# Shaping a minibinder for a DUF600 family protein

The target is a DUF600 family protein from Burkholderiaceae.

Target sequence: MNDHATELVIALAKHVIGQMQITFSGWSEVYIRFDAPSDFQHGVRASYATTSGVQLISTTQHRDFIDGIMRIGTQLRDALSNNGRKFCVGLLRANSRFSYRMDYEWDDPTKWNITKLNGASGFPDGLDALAPLD

Starting binder sequence: MSEVESIAKEFLEIAKTGTEEEVQEAIVKIAKILIKKYAKDPYLADLVEELRKIAKNPEKYKVEEVIDVIEELLSRR

Structure prediction before any mutation:
Amino acid sequence: MNDHATELVIALAKHVIGQMQITFSGWSEVYIRFDAPSDFQHGVRASYATTSGVQLISTTQHRDFIDGIMRIGTQLRDALSNNGRKFCVGLLRANSRFSYRMDYEWDDPTKWNITKLNGASGFPDGLDALAPLD
Amino acid sequence: MSEVESIAKEFLEIAKTGTEEEVQEAIVKIAKILIKKYAKDPYLADLVEELRKIAKNPEKYKVEEVIDVIEELLSRR
Repeated sequence: MNDHATELVIALAKHVIGQMQITFSGWSEVYIRFDAPSDFQHGVRASYATTSGVQLISTTQHRDFIDGIMRIGTQLRDALSNNGRKFCVGLLRANSRFSYRMDYEWDDPTKWNITKLNGASGFPDGLDALAPLD
Repeated sequence: MSEVESIAKEFLEIAKTGTEEEVQEAIVKIAKILIKKYAKDPYLADLVEELRKIAKNPEKYKVEEVIDVIEELLSRR
């Protein structure tokens, strides 16, 4: 059991749900994608669902929120390292009823991409393959 | 990424207050600056390609689409 990784996931979920409750209205689910193709390159994209559709969370407008996710994500990569191998994508899903789930990808750095470029929806790609939140 | 953040903030200001011509000039200028800055970074290659498309035909893109590319850049460190 990795108690430090568990504490980091809880901290991440609290950071995310806390911000969503304060800053955004009408959201049912939030999606946080942390990617790290190396120890020196990290990305965060986030989106949330409402009855009106999916909205991207702006990095420019929510710098402290995104920076907090980046910090916890890099700590989580280190905490889950196994013989120098680390996940390349982490996906946190949370809902407004405080259910959350963390999923990790170890091989494909393009997994669960969150974007609206080129007609993409803003949901994590491949979301339908994951078990729904309670 | 304070340099990229500063560029993004300047573009957003021009996008709010500028004429259509000023906005298009800003789109090309900012795209070229970002292309030059990141041309050799394989982590950002897909975004640099989007910026090249934008710089070549800026009239084909909405301000929101340009902002989306810049926001993708800011999301990667």

Every structure and binding effect described here is a computed prediction, and nothing has been measured.

## 1. Leu12Ile + Glu65Tyr

In the starting binder, Leu12 on helix 1 has no steady target contact, and Glu65 on helix 4 only grazes the target's Leu117.

The pair is predicted to be advantageous, and this mutant becomes the incumbent, the design to beat. Tyr65 packs against Leu117, Ile12 brushes target Thr60, and binder Leu74 gains a backbone hydrogen bond to target Arg63. An aromatic ring plausibly suits leucine better than a carboxylate does, though either change could be responsible.

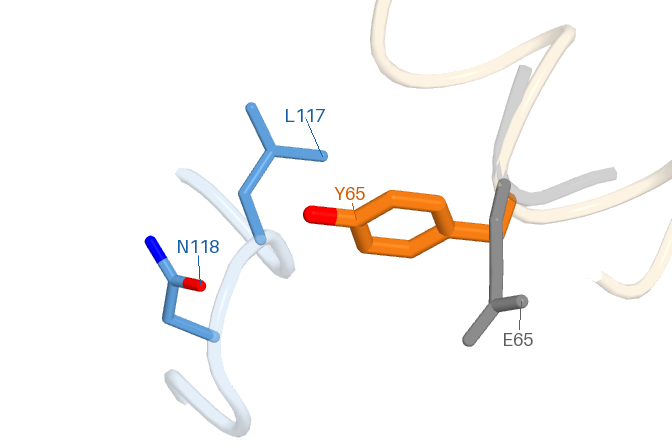
Glu65Tyr beside target Leu117 and Asn118, with the old side chain gray, the new one orange and target residues blue. In every panel, a dashed line is a polar contact in that particular model; the text goes by what most predictions agree on, which may be fewer bonds.

## 2. Glu5Ala + Leu47Phe

Binder Glu5, on helix 1, forms a salt bridge with target Arg63. Leu47, on helix 3, lies at the fringe of target Leu117.

Predicted binding is reduced. Ala5 has no steady partner, Phe47 gains nothing at Leu117, and the binder's Leu74 loses its bond to Arg63. Losing both links to that arginine is a likely cost, though the bulkier Phe47 may contribute.

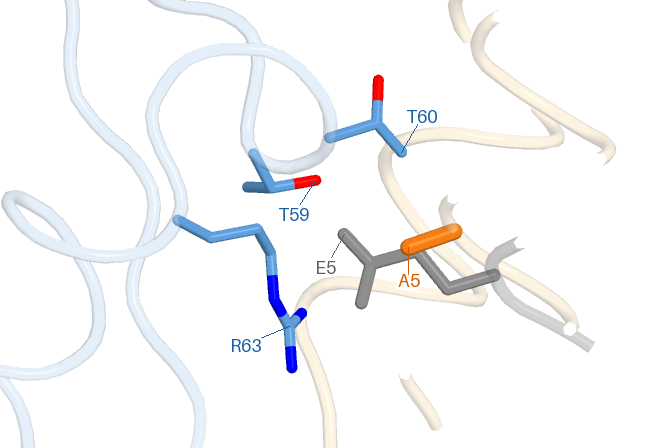
Glu5Ala with target Thr59, Thr60 and Arg63.

## 3. Glu72Gln + Arg77Trp

On helix 4, Glu72 pairs with target Arg45, hydrogen-bonds to Thr115 and packs on Leu117. The binder's terminal Arg77, although close to the like charge of target Arg63, bridges to Asp67, rests on Met70 and bonds backbone to backbone with His42.

This mutant scores far below the incumbent, and no reliable bound arrangement emerges. Removing two complementary charges at once may explain it, as may the bulk of tryptophan.

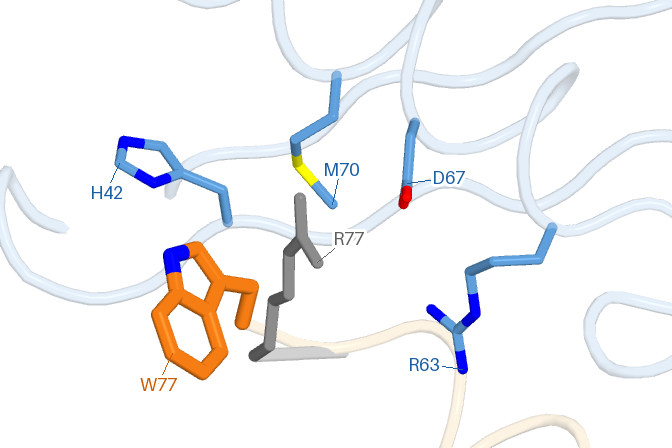
Arg77Trp with target His42, Arg63, Asp67 and Met70.

## 4. Tyr43Arg + Glu72Pro

Binder Tyr43, on helix 3, hydrogen-bonds to target Asp35 and the Gly43 backbone while packing against Pro37, Gln41 and His42. Glu72 still engages target Arg45, Thr115 and Leu117.

The combination is predicted to be severely damaging, and the binder cannot be placed with confidence. Both changes are suspect: arginine lacks the aromatic ring, and proline removes a charge and tends to break helices.

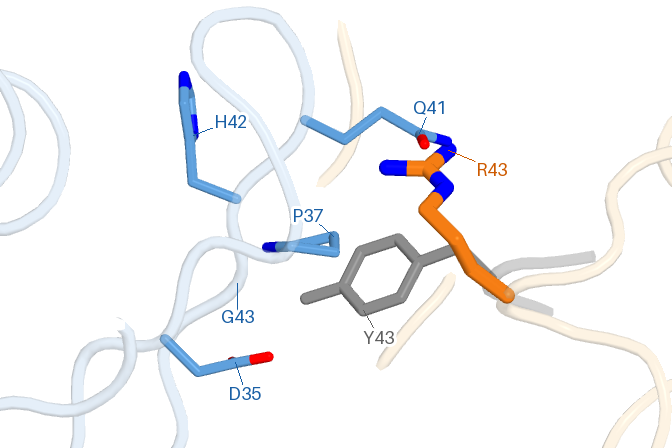
Tyr43Arg, overlaid on the incumbent's pose, with target Asp35, Pro37, Gln41 and His42.

## 5. Ile12Val + Ser75Gly

Binder Ile12 skims target Thr60. Ser75, near the end of helix 4, packs on target Arg45 and bonds to the Val44 backbone through both its side chain and its main chain.

Predicted binding is improved, and both changes are carried forward. Val12 has no steady target contact, and Gly75 keeps only the main-chain bond. Binder Glu71 gains a backbone bond to target Thr59, while Glu72 loses its salt bridge to Arg45. Glycine may let the helix settle closer to the target strand, but its effect is not separated from valine's.

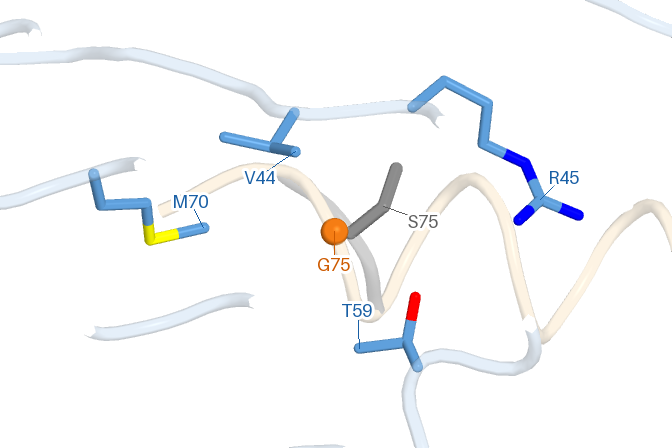
Ser75Gly with target Val44, Arg45, Thr59 and Met70.

## 6. Leu47Ala + Glu71Val

Binder Leu47 makes only glancing contact with target Leu117. Glu71, on helix 4, lies against the target's Ser58, Thr59 and Thr60 loop, hydrogen-bonding to both hydroxyl and backbone groups.

By the score, the mutant is greatly inferior, and its placement is uncertain. Valine's side chain cannot accept hydrogen bonds, which probably matters here; shrinking Leu47 could also loosen the binder's own packing.

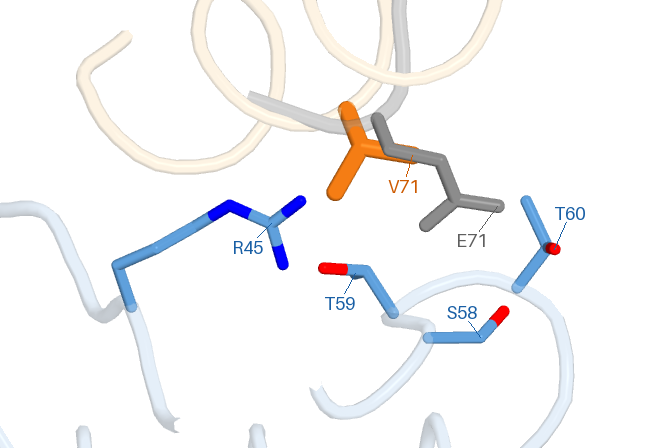
Leu47Ala's companion change, Glu71Val, overlaid on the incumbent's pose, with target Arg45, Ser58, Thr59 and Thr60.

## 7. Leu74Ala

Leu74, on the binder's helix 4, holds target Arg63 through a backbone hydrogen bond.

This single change is predicted to improve binding, making the mutant the new incumbent. Ala74 lacks that bond and only brushes target Thr59 and Thr60. However, binder Glu71 adds a hydrogen bond to Thr59, and Glu5 now packs on Thr60. The smaller side chain seems to let its neighbors fit the threonine loop more closely.

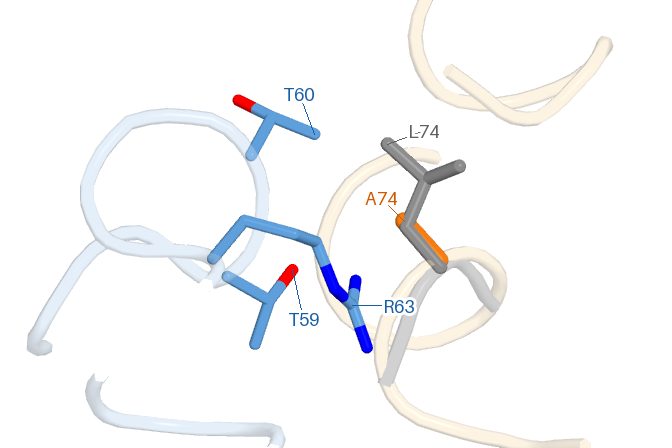
Leu74Ala with target Thr59, Thr60 and Arg63.

## 8. Asp41Val + Arg76Gln

Both binder positions lie in loops. Asp41 hydrogen-bonds to target Gln41, and Arg76 lightly contacts target His42 and Gly43.

Predicted binding is sharply reduced. Val41 loses the bond, and Gln76 remains peripheral. The unchanged binder Tyr43 also lets go of target Asp35 and His42, suggesting that one or both of the replaced residues help seat it.

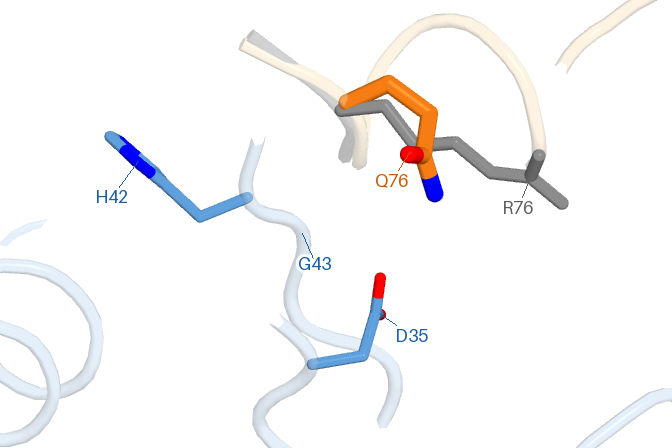
Arg76Gln with target Asp35, His42 and Gly43.

## 9. Tyr43Phe

Binder Tyr43 packs among target Asp35, Pro37, Gln41 and His42 and hydrogen-bonds to Asp35 and the Gly43 backbone. Phenylalanine differs only in lacking the hydroxyl.

The change is predicted to impair binding severely. Phe43 loses both hydrogen bonds and packs only on Gln41. Salt bridges appear from binder Glu72 to target Arg45 and from binder Arg76 to target Asp35, but they do not compensate. The hydroxyl apparently holds the whole ring in place.

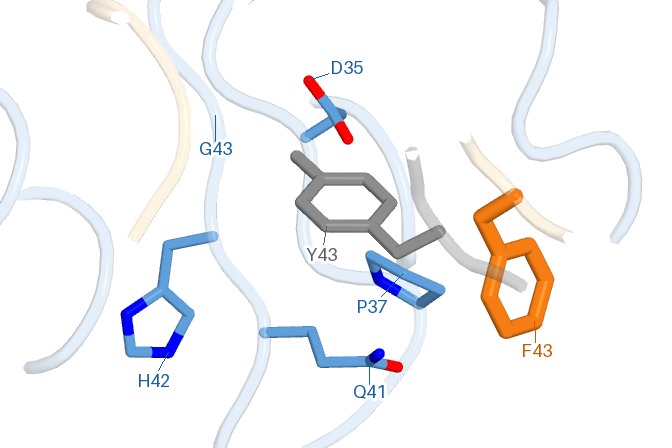
Tyr43Phe with target Asp35, Pro37, Gln41, His42 and Gly43.

## 10. Glu71Asp

Binder Glu71 hydrogen-bonds to target Ser58, Thr59 and Thr60, including the backbone of both threonines. Aspartate keeps the charge but is one methylene shorter.

The mutant falls far below the incumbent in score. The binder adopts a different pose, in which Asp71 has no steady partner. Charge alone is evidently insufficient: the carboxylate probably needs glutamate's length to reach the loop.

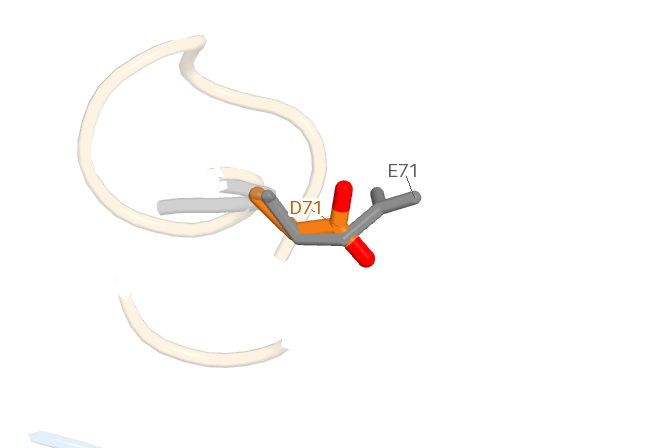
Glu71Asp, with the incumbent overlaid on the mutant's pose and no target residue near enough to draw.

## 11. Asp68Glu

Asp68, on the binder's helix 4, sits just at the edge of contact with target Arg45, Leu56, Lys116 and Leu117.

The change is predicted to be tolerated, with binding about unchanged, so the incumbent stays. The longer Glu68 bridges to Arg45 and packs on Leu117, and binder Glu72 regains its own bridge to Arg45. Meanwhile, binder Arg77 loses its bridge to target Asp67, so gains and losses may cancel.

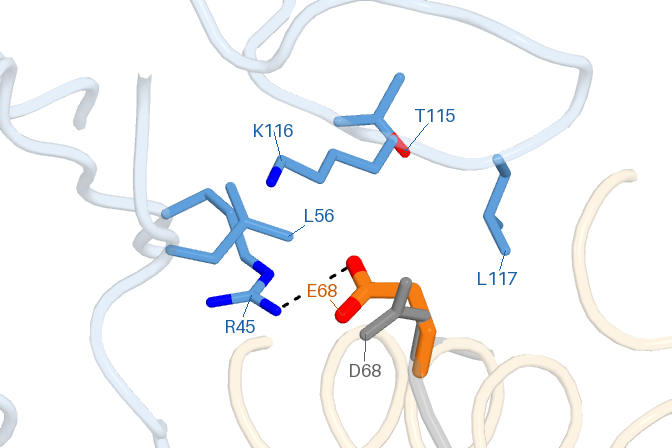
Asp68Glu with target Arg45, Leu56, Lys116 and Leu117.

## 12. Glu5Asp + Lys9Leu

On the binder's helix 1, Glu5 packs on target Thr60 and Arg63 and forms a salt bridge with the latter. Lys9 grazes Thr60.

The mutant is inferior by the score. Asp5 keeps the bridge and the Thr60 contact but no longer packs on Arg63, and Leu9 merely brushes target Gln61. Farther away, binder Tyr43 loses its hold on target Asp35 and His42, despite new salt bridges from binder Glu72 and Arg76. A small shift of the whole binder could explain this, but which change causes it is unclear.

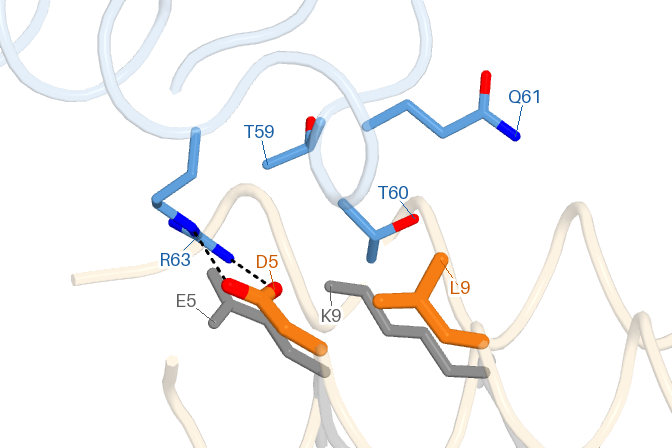
Glu5Asp + Lys9Leu with target Thr59, Thr60, Gln61 and Arg63.

## 13. Glu71Asp + Ala74Met

Binder Glu71 bonds along the target loop from Ser58 to Thr60, and Ala74, one helical turn away, lightly touches the two threonines.

Together the changes are predicted to be highly damaging. The pose changes, leaving Asp71 without steady contact and Met74 skimming target Gln61. Glu71Asp does similar harm alone, so we learn little about methionine except that it offers no rescue.

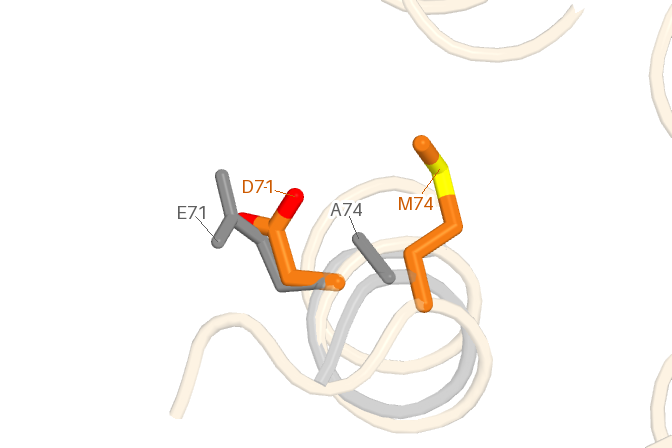
Glu71Asp + Ala74Met, with the incumbent overlaid on the mutant's pose and no target residue near enough to draw.

## 14. Glu5Arg + Tyr43Asp

Binder Glu5 pairs with target Arg63, while Tyr43 bonds to target Asp35 and packs around Pro37 and His42.

Predicted binding drops steeply, and the model finds no convincing pose. Each change would put like charges together, Arg5 near Arg63 and Asp43 near Asp35. Repulsion may therefore add to the loss of the tyrosine.

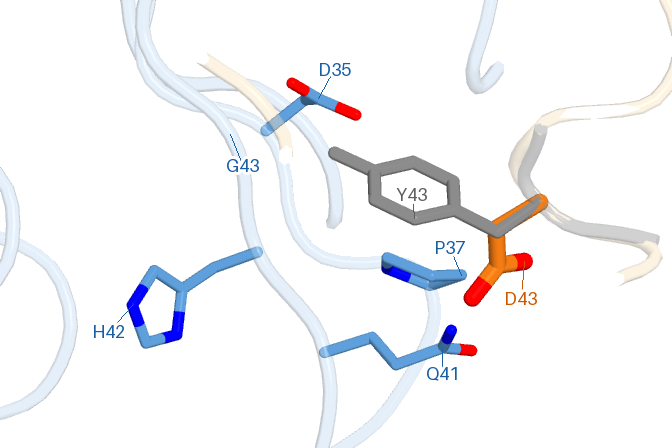
Tyr43Asp, overlaid on the incumbent's pose, with target Asp35, Pro37, Gln41 and His42.

## 15. Glu71Thr + Ala74Thr

Both binder residues face the target's Thr59 and Thr60, Glu71 through hydrogen bonds and Ala74 through light contact.

This pair scores far below the incumbent and yields no dependable complex. Threonine can hydrogen-bond, but it is probably too short to replace Glu71, as aspartate seems to be. Two beta-branched residues may also destabilize the helix.

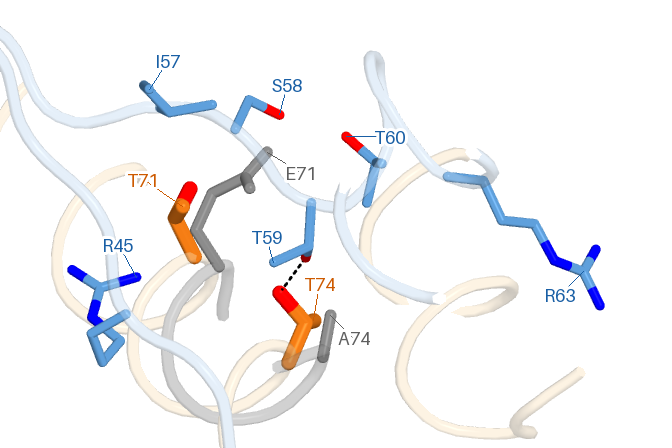
Glu71Thr + Ala74Thr with target Arg45, Ser58, Thr59, Thr60 and Arg63.

## 16. Tyr43Glu + Glu50Tyr

On the binder's helix 3, Tyr43 occupies the patch formed by target Asp35, Pro37, Gln41 and His42, while Glu50 just reaches target Asn118.

The changes are predicted to impair binding greatly, with no settled placement. Glutamate would bring negative charge toward Asp35 and cannot normally donate a hydrogen bond as tyrosine does. The effect of Tyr50 cannot be separated out.

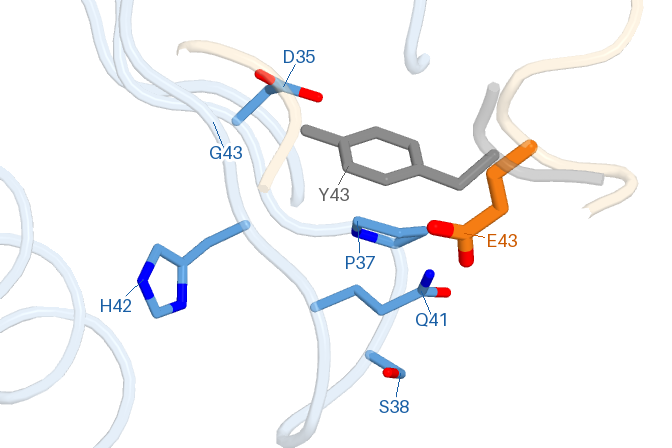
Tyr43Glu, overlaid on the incumbent's pose, with target Asp35, Pro37, Ser38, Gln41 and His42.

## 17. Tyr43Leu

Binder Tyr43 combines ring packing on target Pro37, Gln41 and His42 with hydrogen bonds to target Asp35 and Gly43.

Predicted binding is greatly reduced, and the docking becomes uncertain. Leucine supplies neither the flat ring nor the hydroxyl. As with phenylalanine, hydrophobic bulk alone appears inadequate.

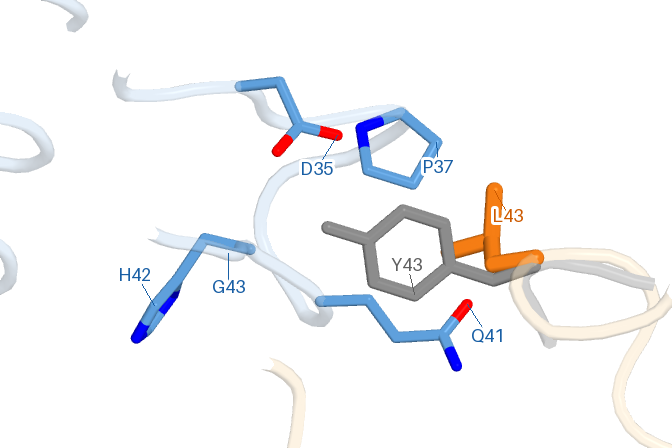
Tyr43Leu, overlaid on the incumbent's pose, with target Asp35, Pro37, Gln41 and His42.

## 18. Tyr43Lys + Gly75Ser

Binder Tyr43 bonds to target Asp35 and packs on the adjoining loop, and Gly75 shares a main-chain hydrogen bond with target Val44.

The mutant is far inferior by the score and has no trustworthy pose. Earlier designs dock with Ser75, so lysine is the likelier cause. Its charge could complement Asp35, but a flexible chain probably cannot reproduce tyrosine's fit.

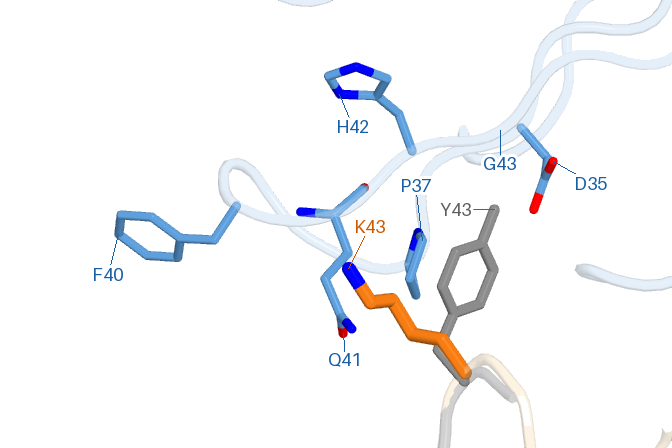
Tyr43Lys, overlaid on the incumbent's pose, with target Asp35, Pro37, Phe40, Gln41 and His42.

## What this target wants from a binder

The best design is mutant 7, which differs from the start by Leu12Val + Glu65Tyr + Leu74Ala + Ser75Gly. It scores far above the starting binder, and its interface is predicted with confidence.

Final binder sequence: MSEVESIAKEFVEIAKTGTEEEVQEAIVKIAKILIKKYAKDPYLADLVEELRKIAKNPEKYKVEYVIDVIEELAGRR

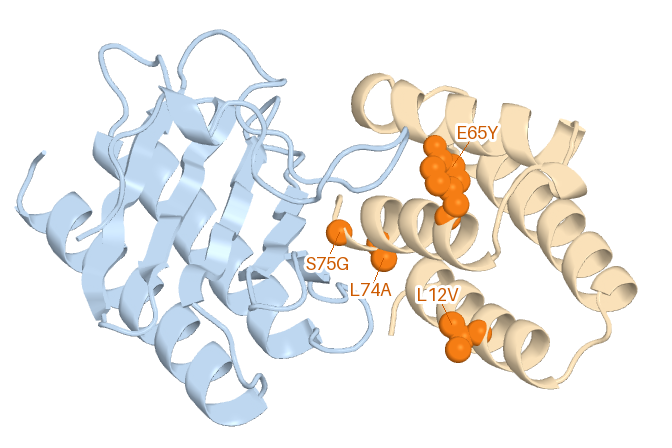
The final complex, with the target pale blue, the binder pale orange and side chains that differ from the start as orange spheres.

The predictions favor two precise anchors on the binder, each supported by single changes. Position 43 needs tyrosine, with both ring and hydroxyl, for the patch around target Asp35 and His42. Position 71 needs glutamate, long enough to bond to target Ser58, Thr59 and Thr60.

Nearby, the predictions favor small residues: alanine at 74 and, less certainly, glycine at 75 against target Val44. Binder Tyr65 joins Val69 and Glu72 in covering target Leu117, and in the final model it also hydrogen-bonds to Asn118. Evidence from paired changes supports keeping Glu5 opposite target Arg63, Glu72 beside target Arg45, Arg77 opposite target Asp67, and Asp41 and Arg76 around the tyrosine's patch.

Avoid replacing either anchor, even conservatively, and be wary of placing like charges opposite the target's Asp35 or Arg63. In these predictions, extra salt bridges do not make up for a dislodged Tyr43.